# Fitting an antibody Fv to a bacterial endonuclease

This site on a bacterial endonuclease posed a mixed chemical problem. Leucines and aromatic rings on its helices and strands offered surfaces to bury, but they lay among glutamates, lysines and an arginine, whose charges are costly to bury without partners. Nothing was measured experimentally: all structures and binding effects were computed.

Target sequence: MVIVYVLQGTKRRYVGITNNLERRLREHASSSHSEKLIGPHHPLYTEKTESHAEARVREKFLKSGQGRDYLKQKFPDT

Starting Fv: VH: EVQLVESGGGLVQPGKSLKLSCEASGFFFSLSEMHWVRQAPGRGLESVAYISGTGGITKYADAVKGRFTVSRDNAKNLLFLQMNILKSEDTAMYYCARFDLFRAYWGQGTMVTVSS VL: DIQMTQSPSSLPASLGDRVTINCQASQDIKKGLNWYQQKPGKAPKLLIYYANNLADGVPSRFSGSGSGRDSSFTISSLESEDIGSYYCQQGYYNPYTFGPGTKLEIK

Binder residues are marked HC (heavy chain) or LC (light chain), and unmarked residues belong to the target. Numbering runs sequentially along each chain. Each variant was built on, and compared with, the best design so far.

## Phenylalanine in place of LC Tyr49

This framework substitution ranked higher and was kept. Both rings lay against Phe61, so the contacts did not explain the gain, though shedding a hydroxyl may have suited that nonpolar neighbor.

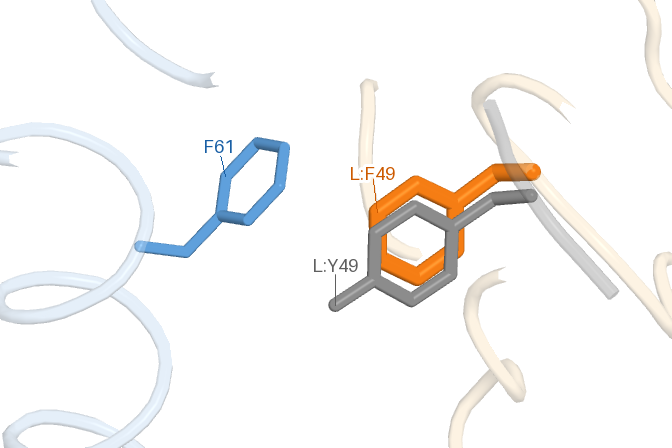
Phenylalanine in place of LC Tyr49 beside Phe61, with the old side chain gray, the new one orange and the target blue. These views use one predicted model apiece and draw its polar contacts as dashes; some don't hold up in repeat predictions, and the text doesn't count them.

## Proline in place of HC Phe102

Predicted affinity decreased sharply, and no reliable pose emerged. The CDR-H3 phenylalanine had rested against Glu47, Arg58, Phe61 and Leu62. Proline probably could not cover that surface, and it also constrains the backbone.

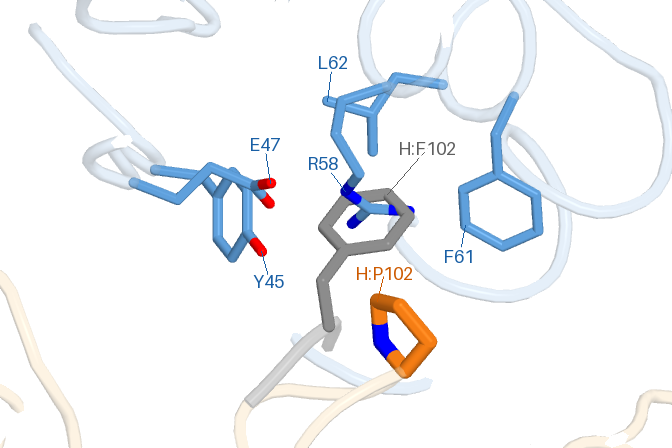
Proline in place of HC Phe102, with Glu47, Arg58, Phe61 and Leu62.

## Tryptophan in place of HC Leu101 and glutamine in place of LC Tyr92

The pair ranked far lower, with no trustworthy binding geometry. HC Leu101 had touched Phe61 and Tyr70 and hydrogen-bonded through its backbone to Tyr45, while LC Tyr92 had lain against Gln73. Crowding by the indole or loss of the tyrosine ring could have been responsible.

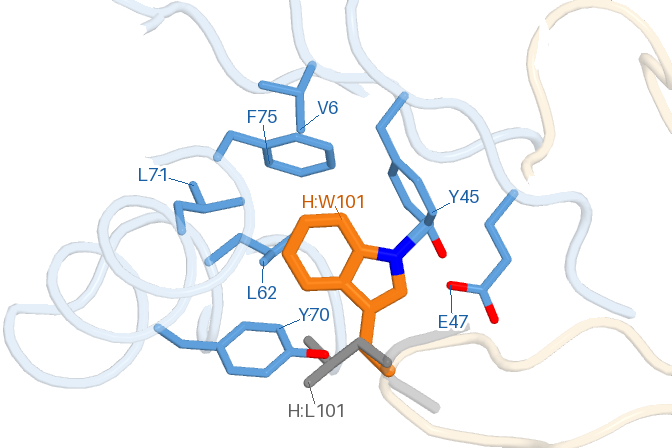
Tryptophan in place of HC Leu101, with Tyr45, Leu62, Tyr70 and Leu71.

## Leucine in place of HC Phe99

This variant came out far behind in the prediction and could not be placed reliably. HC Phe99 had only grazed Lys74, so lost target contact explained little. The ring may have supported the shape of CDR-H3.

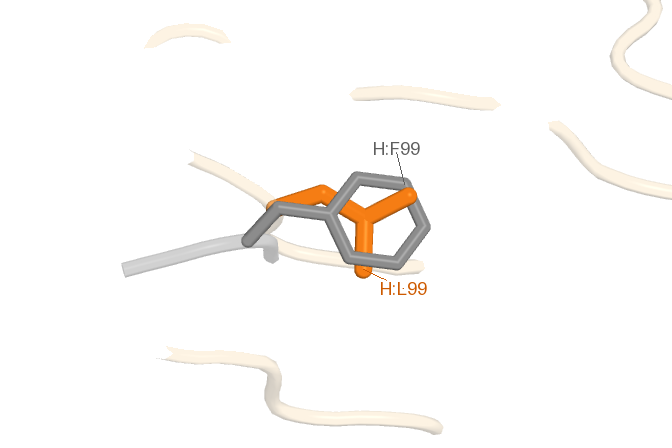
Leucine in place of HC Phe99, overlaid on the earlier pose, with no target residue close enough to draw.

## Aspartate in place of HC Phe99 and phenylalanine in place of HC Leu101

Together these were computed to be strongly unfavorable, leaving the pose uncertain. One replaced the ring near Lys74 with a charge, and the other put a rigid ring where leucine had met Phe61 and Tyr70. Their effects could not be separated.

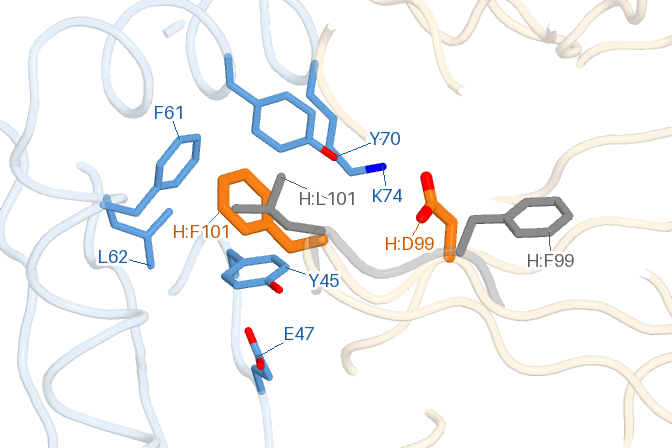
Phenylalanine in place of HC Leu101 and aspartate in place of HC Phe99, with Phe61, Tyr70 and Lys74.

## Methionine in place of HC Leu101

Methionine was predicted to strengthen binding and was carried forward. It gave up Phe61 but nestled among Tyr45, Leu62, Tyr70, Leu71 and Lys74, and its backbone hydrogen bond moved from Tyr45 to Tyr70. HC Asp100 also left the like-charged Glu47, although HC Arg103 lost a salt bridge to Glu50. Fuller packing and less repulsion plausibly outweighed that loss.

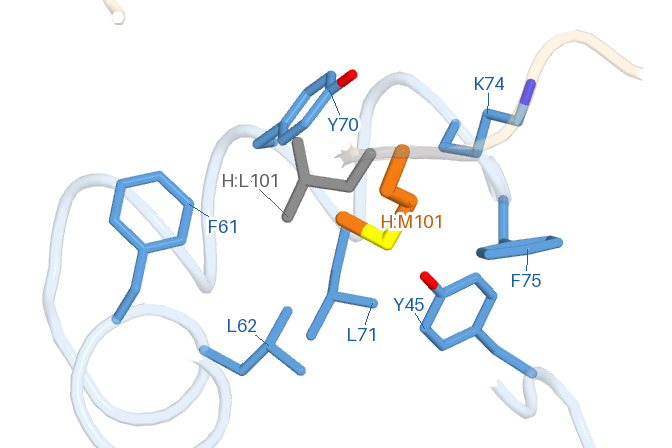
Methionine in place of HC Leu101, with Tyr45, Leu62, Tyr70, Leu71 and Lys74.

## Tryptophan in place of HC Phe28, leucine in place of HC Met101 and leucine in place of LC Asn53

Predicted affinity increased, and all three were kept. HC Trp28 offered Leu21 and Thr46 a larger ring. LC Leu53 stayed against Phe61, trading asparagine's hydrogen bond to Gln66 for a nonpolar side chain. The restored HC Leu101 retained methionine's contacts, so that fit did not require methionine. No single substitution could be credited.

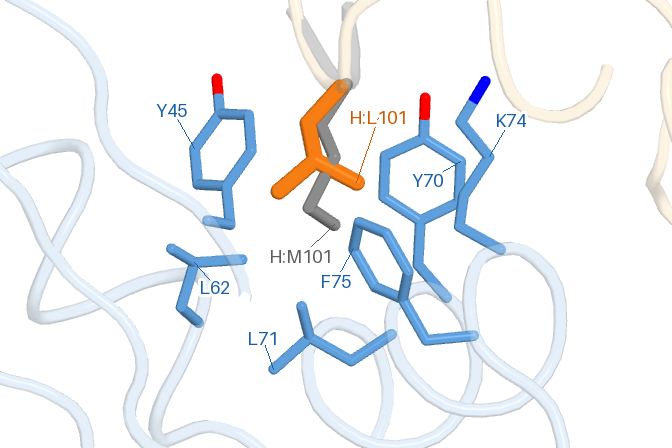
Leucine in place of HC Met101, with Tyr45, Leu62, Tyr70, Leu71 and Lys74.

## Arginine in place of LC Lys31

Although it preserved the charge, this CDR-L1 substitution ranked much lower. Both side chains merely brushed Gln66 and Gln73, and LC Gly91 even gained a backbone hydrogen bond to Gln73. The contacts left the drop unexplained.

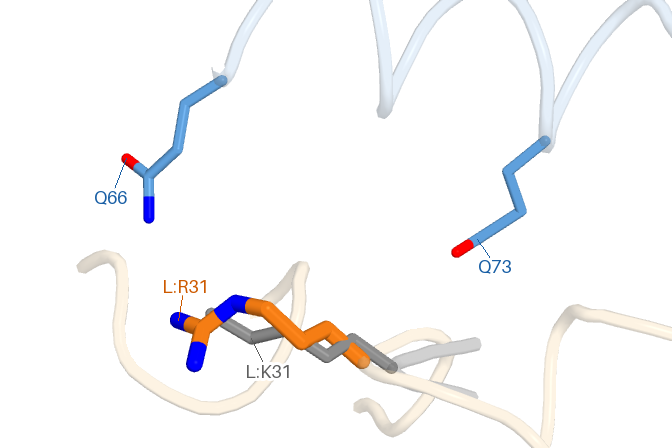
Arginine in place of LC Lys31, with Gln66 and Gln73.

## Isoleucine in place of HC Leu101

The isomer was predicted to weaken binding greatly. It lost Leu71, its backbone hydrogen bond switched from Tyr70 to Tyr45, and HC Asp100 again approached Glu47. LC contacts with Tyr70 and Gln73 were also lost. Branching next to the backbone may have changed how the loop sat.

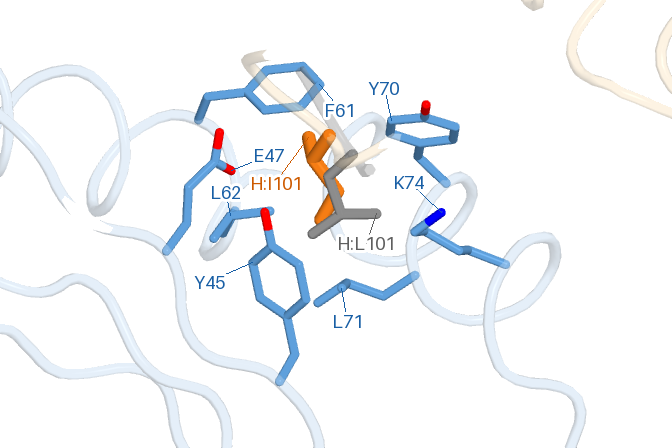
Isoleucine in place of HC Leu101, with Tyr45, Tyr70 and Leu71.

## Asparagine in place of HC Asp100 and alanine in place of HC Leu101

This combination fell far behind in the prediction, without a dependable pose. Asparagine neutralized a residue that had lain against Tyr45, while alanine removed most of the side chain reaching Leu62, Tyr70 and Leu71. Lost packing was a likely cause, but neither substitution was tested alone.

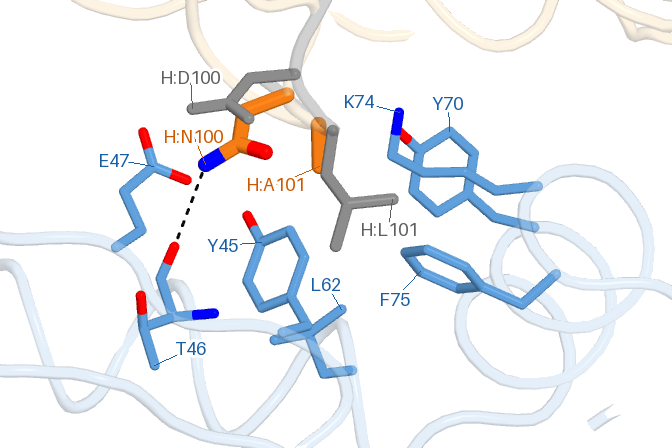
Alanine in place of HC Leu101 and asparagine in place of HC Asp100, with Tyr45, Glu47, Leu62 and Tyr70.

## Glycine in place of HC Leu101

Glycine ranked far lower and gave no credible complex. Removing the side chain presumably emptied the pocket between Tyr45, Leu62, Tyr70 and Leu71 and loosened the loop.

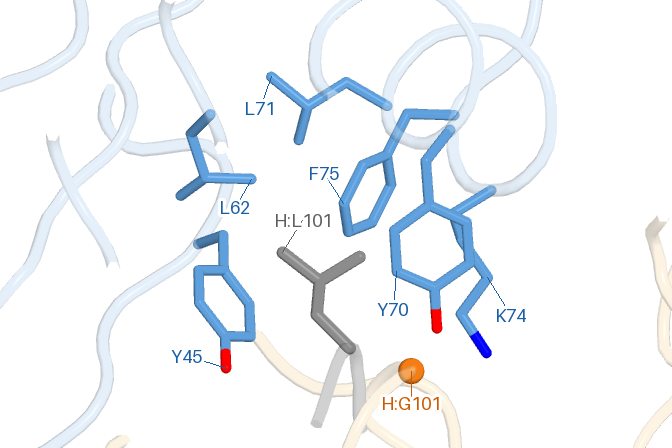
Glycine in place of HC Leu101, overlaid on the earlier pose, with Tyr45, Leu62, Tyr70 and Leu71.

## Arginine in place of HC Leu31 and arginine in place of LC Tyr96

Predicted affinity decreased steeply, and the pose became unreliable. HC Leu31 had covered the nonpolar Pro43, and LC Tyr96 had hydrogen-bonded to Lys74. A positive charge could have been unwelcome beside either.

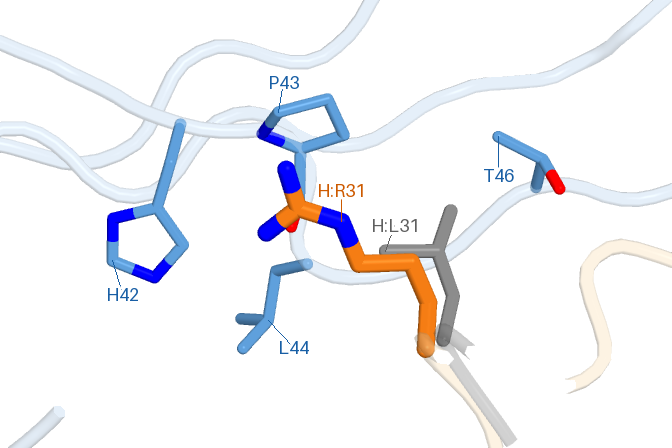
Arginine in place of HC Leu31, overlaid on the earlier pose, with Pro43 and Leu44.

## Serine in place of LC Leu53

Serine was computed to be highly unfavorable. Where leucine had leaned on Phe61, it only skimmed Phe61 and Gln66, and HC Asp100 moved back near Glu47. LC Phe49 regained contact with Phe61, but that ring apparently favored a substantial partner at LC position 53.

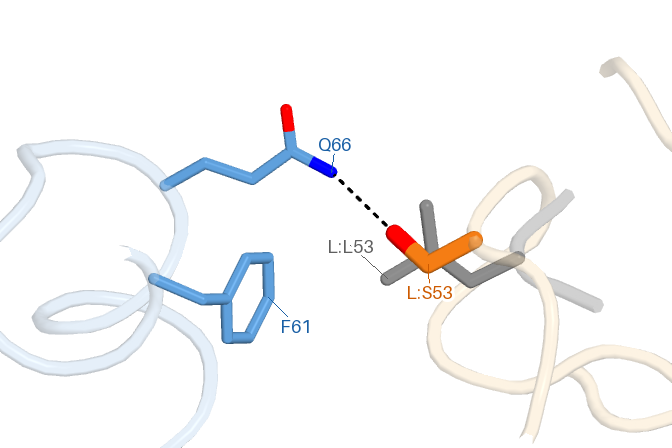
Serine in place of LC Leu53, with Phe61 and Gln66.

## Tyrosine in place of HC Leu101, leucine in place of LC Tyr50 and glutamine in place of LC Tyr96

The trio ranked much lower, with no convincing pose. It put a ring into leucine's pocket, took one away from Gln66, Tyr70 and Gln73, and removed the hydroxyl that had bonded to Lys74. Any of these could have contributed.

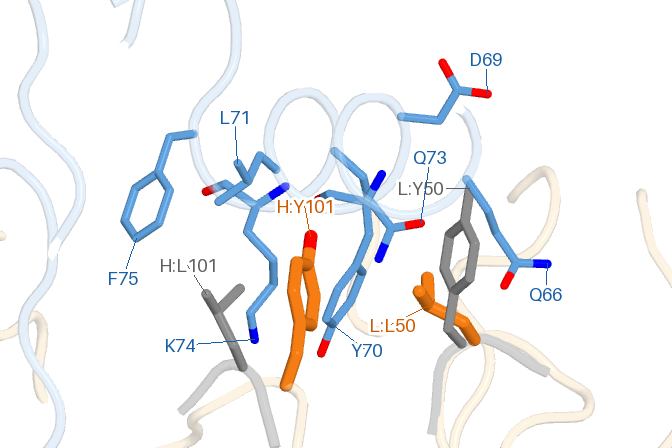
Tyrosine in place of HC Leu101 and leucine in place of LC Tyr50, overlaid on the earlier pose, with Gln66, Tyr70, Leu71 and Gln73.

## Glycine in place of HC Asp100 and lysine in place of LC Asp56

This pair came out ahead in the prediction and was retained. LC Asp56 had paired with Arg58 but sat near the like-charged Glu54, whereas lysine formed salt bridges with Glu50 and Glu54. Glycine gave up packing against Tyr45 but removed an acid that had repeatedly strayed toward Glu47.

Nearby, HC Tyr105 gained a hydrogen bond to Glu47, and backbone bonds formed from HC Gly26 to Lys48 and from HC Leu101 to Tyr45. HC Arg103 lost both its bridge to Glu54 and its proximity to Arg58. Better charge matching was a plausible explanation, though neither substitution was isolated.

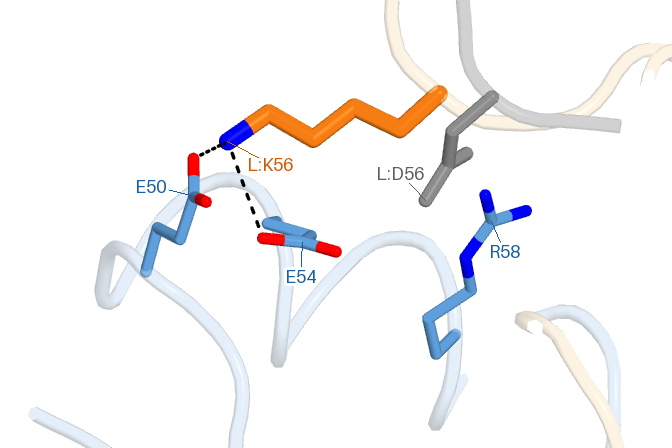
Lysine in place of LC Asp56, with Glu50, Glu54 and Arg58.

## Tyrosine in place of HC Phe102

The added hydroxyl was predicted to weaken binding severely. Phenylalanine had contacted Glu47, Arg58, Phe61 and Leu62, with a backbone hydrogen bond to Glu47. Tyrosine kept only Arg58, suggesting that the space could not accommodate a longer, polar-tipped ring.

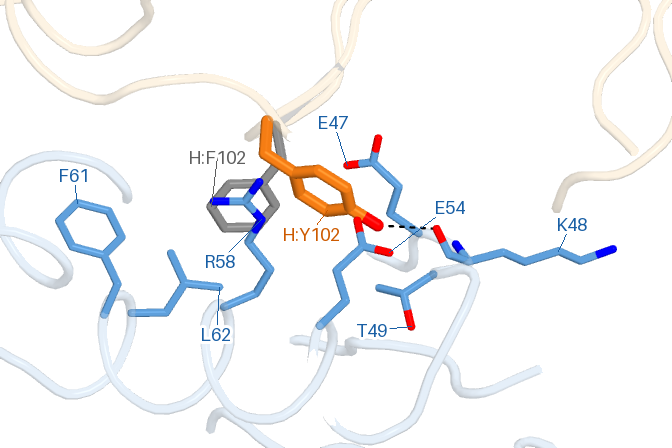
Tyrosine in place of HC Phe102, with Glu47, Arg58, Phe61 and Leu62.

## Lysine in place of LC Tyr96

This variant ranked lower. The hydrogen bond to Lys74 disappeared, and lysine found no stable target partner, perhaps because the two positive charges repelled. LC Tyr50 gained a hydrogen bond to Asp69, but HC Leu31 lost contact with Leu44 and Tyr45.

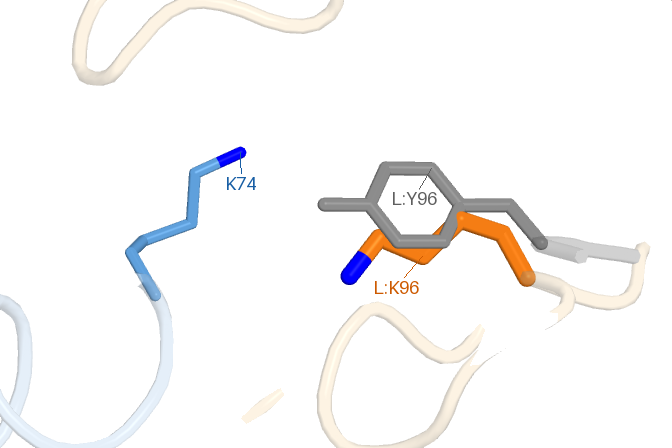
Lysine in place of LC Tyr96, with Lys74.

## Isoleucine in place of HC Gly100 and isoleucine in place of HC Leu101

The double substitution was computed to be very unfavorable and yielded no reliable pose. It added bulk where glycine had hardly met the target and replaced the leucine held between Tyr45 and Tyr70. Isoleucine at HC position 101 had already fared poorly alone, so the other substitution's share was unclear.

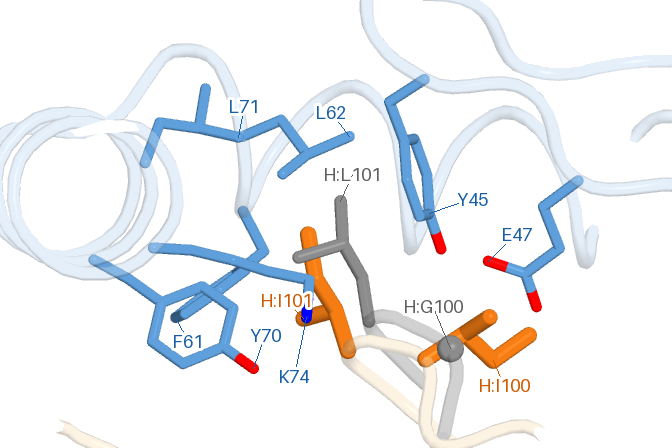
Isoleucine in place of both HC Gly100 and HC Leu101, with Tyr45, Glu47, Tyr70 and Leu71.

## The resulting design and what the predictions favored

The best design overall carried HC Trp28, HC Gly100, LC Phe49, LC Leu53 and LC Lys56. It ranked far higher than the start, and its interface was predicted with confidence.

Final Fv: VH: EVQLVESGGGLVQPGKSLKLSCEASGFWFSLSEMHWVRQAPGRGLESVAYISGTGGITKYADAVKGRFTVSRDNAKNLLFLQMNILKSEDTAMYYCARFGLFRAYWGQGTMVTVSS VL: DIQMTQSPSSLPASLGDRVTINCQASQDIKKGLNWYQQKPGKAPKLLIFYANLLAKGVPSRFSGSGSGRDSSFTISSLESEDIGSYYCQQGYYNPYTFGPGTKLEIK

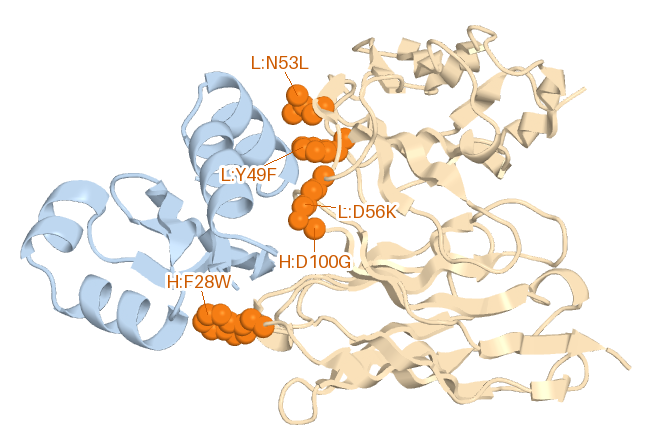
The whole final complex, with the target pale blue, the binder pale orange and side chains that differ from the start as orange spheres.

The predictions favored a closely fitted nonpolar center on CDR-H3. HC position 101 suited leucine or methionine among Tyr45, Leu62, Tyr70 and Leu71, and HC position 102 suited phenylalanine against Arg58, Phe61 and Leu62. Backbone hydrogen bonds along the target strand from Tyr45 to Lys48 accompanied this packing.

Around that center, the favored design set HC Trp28 against Leu21 and Leu25, HC Leu31 against Pro43, LC Leu53 against Phe61, and LC Phe49 and LC Tyr50 against Tyr70. LC Tyr96 supplied a neutral hydrogen-bond partner for Lys74. Near the glutamates, the predictions favored lysine at LC position 56 together with glycine at HC position 100.

They argued against isoleucine or glycine at HC position 101, where every variant carrying an aromatic ring or alanine also ranked far lower, though always alongside other substitutions. Also disfavored were proline or tyrosine at HC position 102, serine at LC position 53 and a positive charge facing Lys74. Even HC Phe99 and LC Lys31, which scarcely reached the target, were best left alone, since conservative substitutions there caused large predicted losses.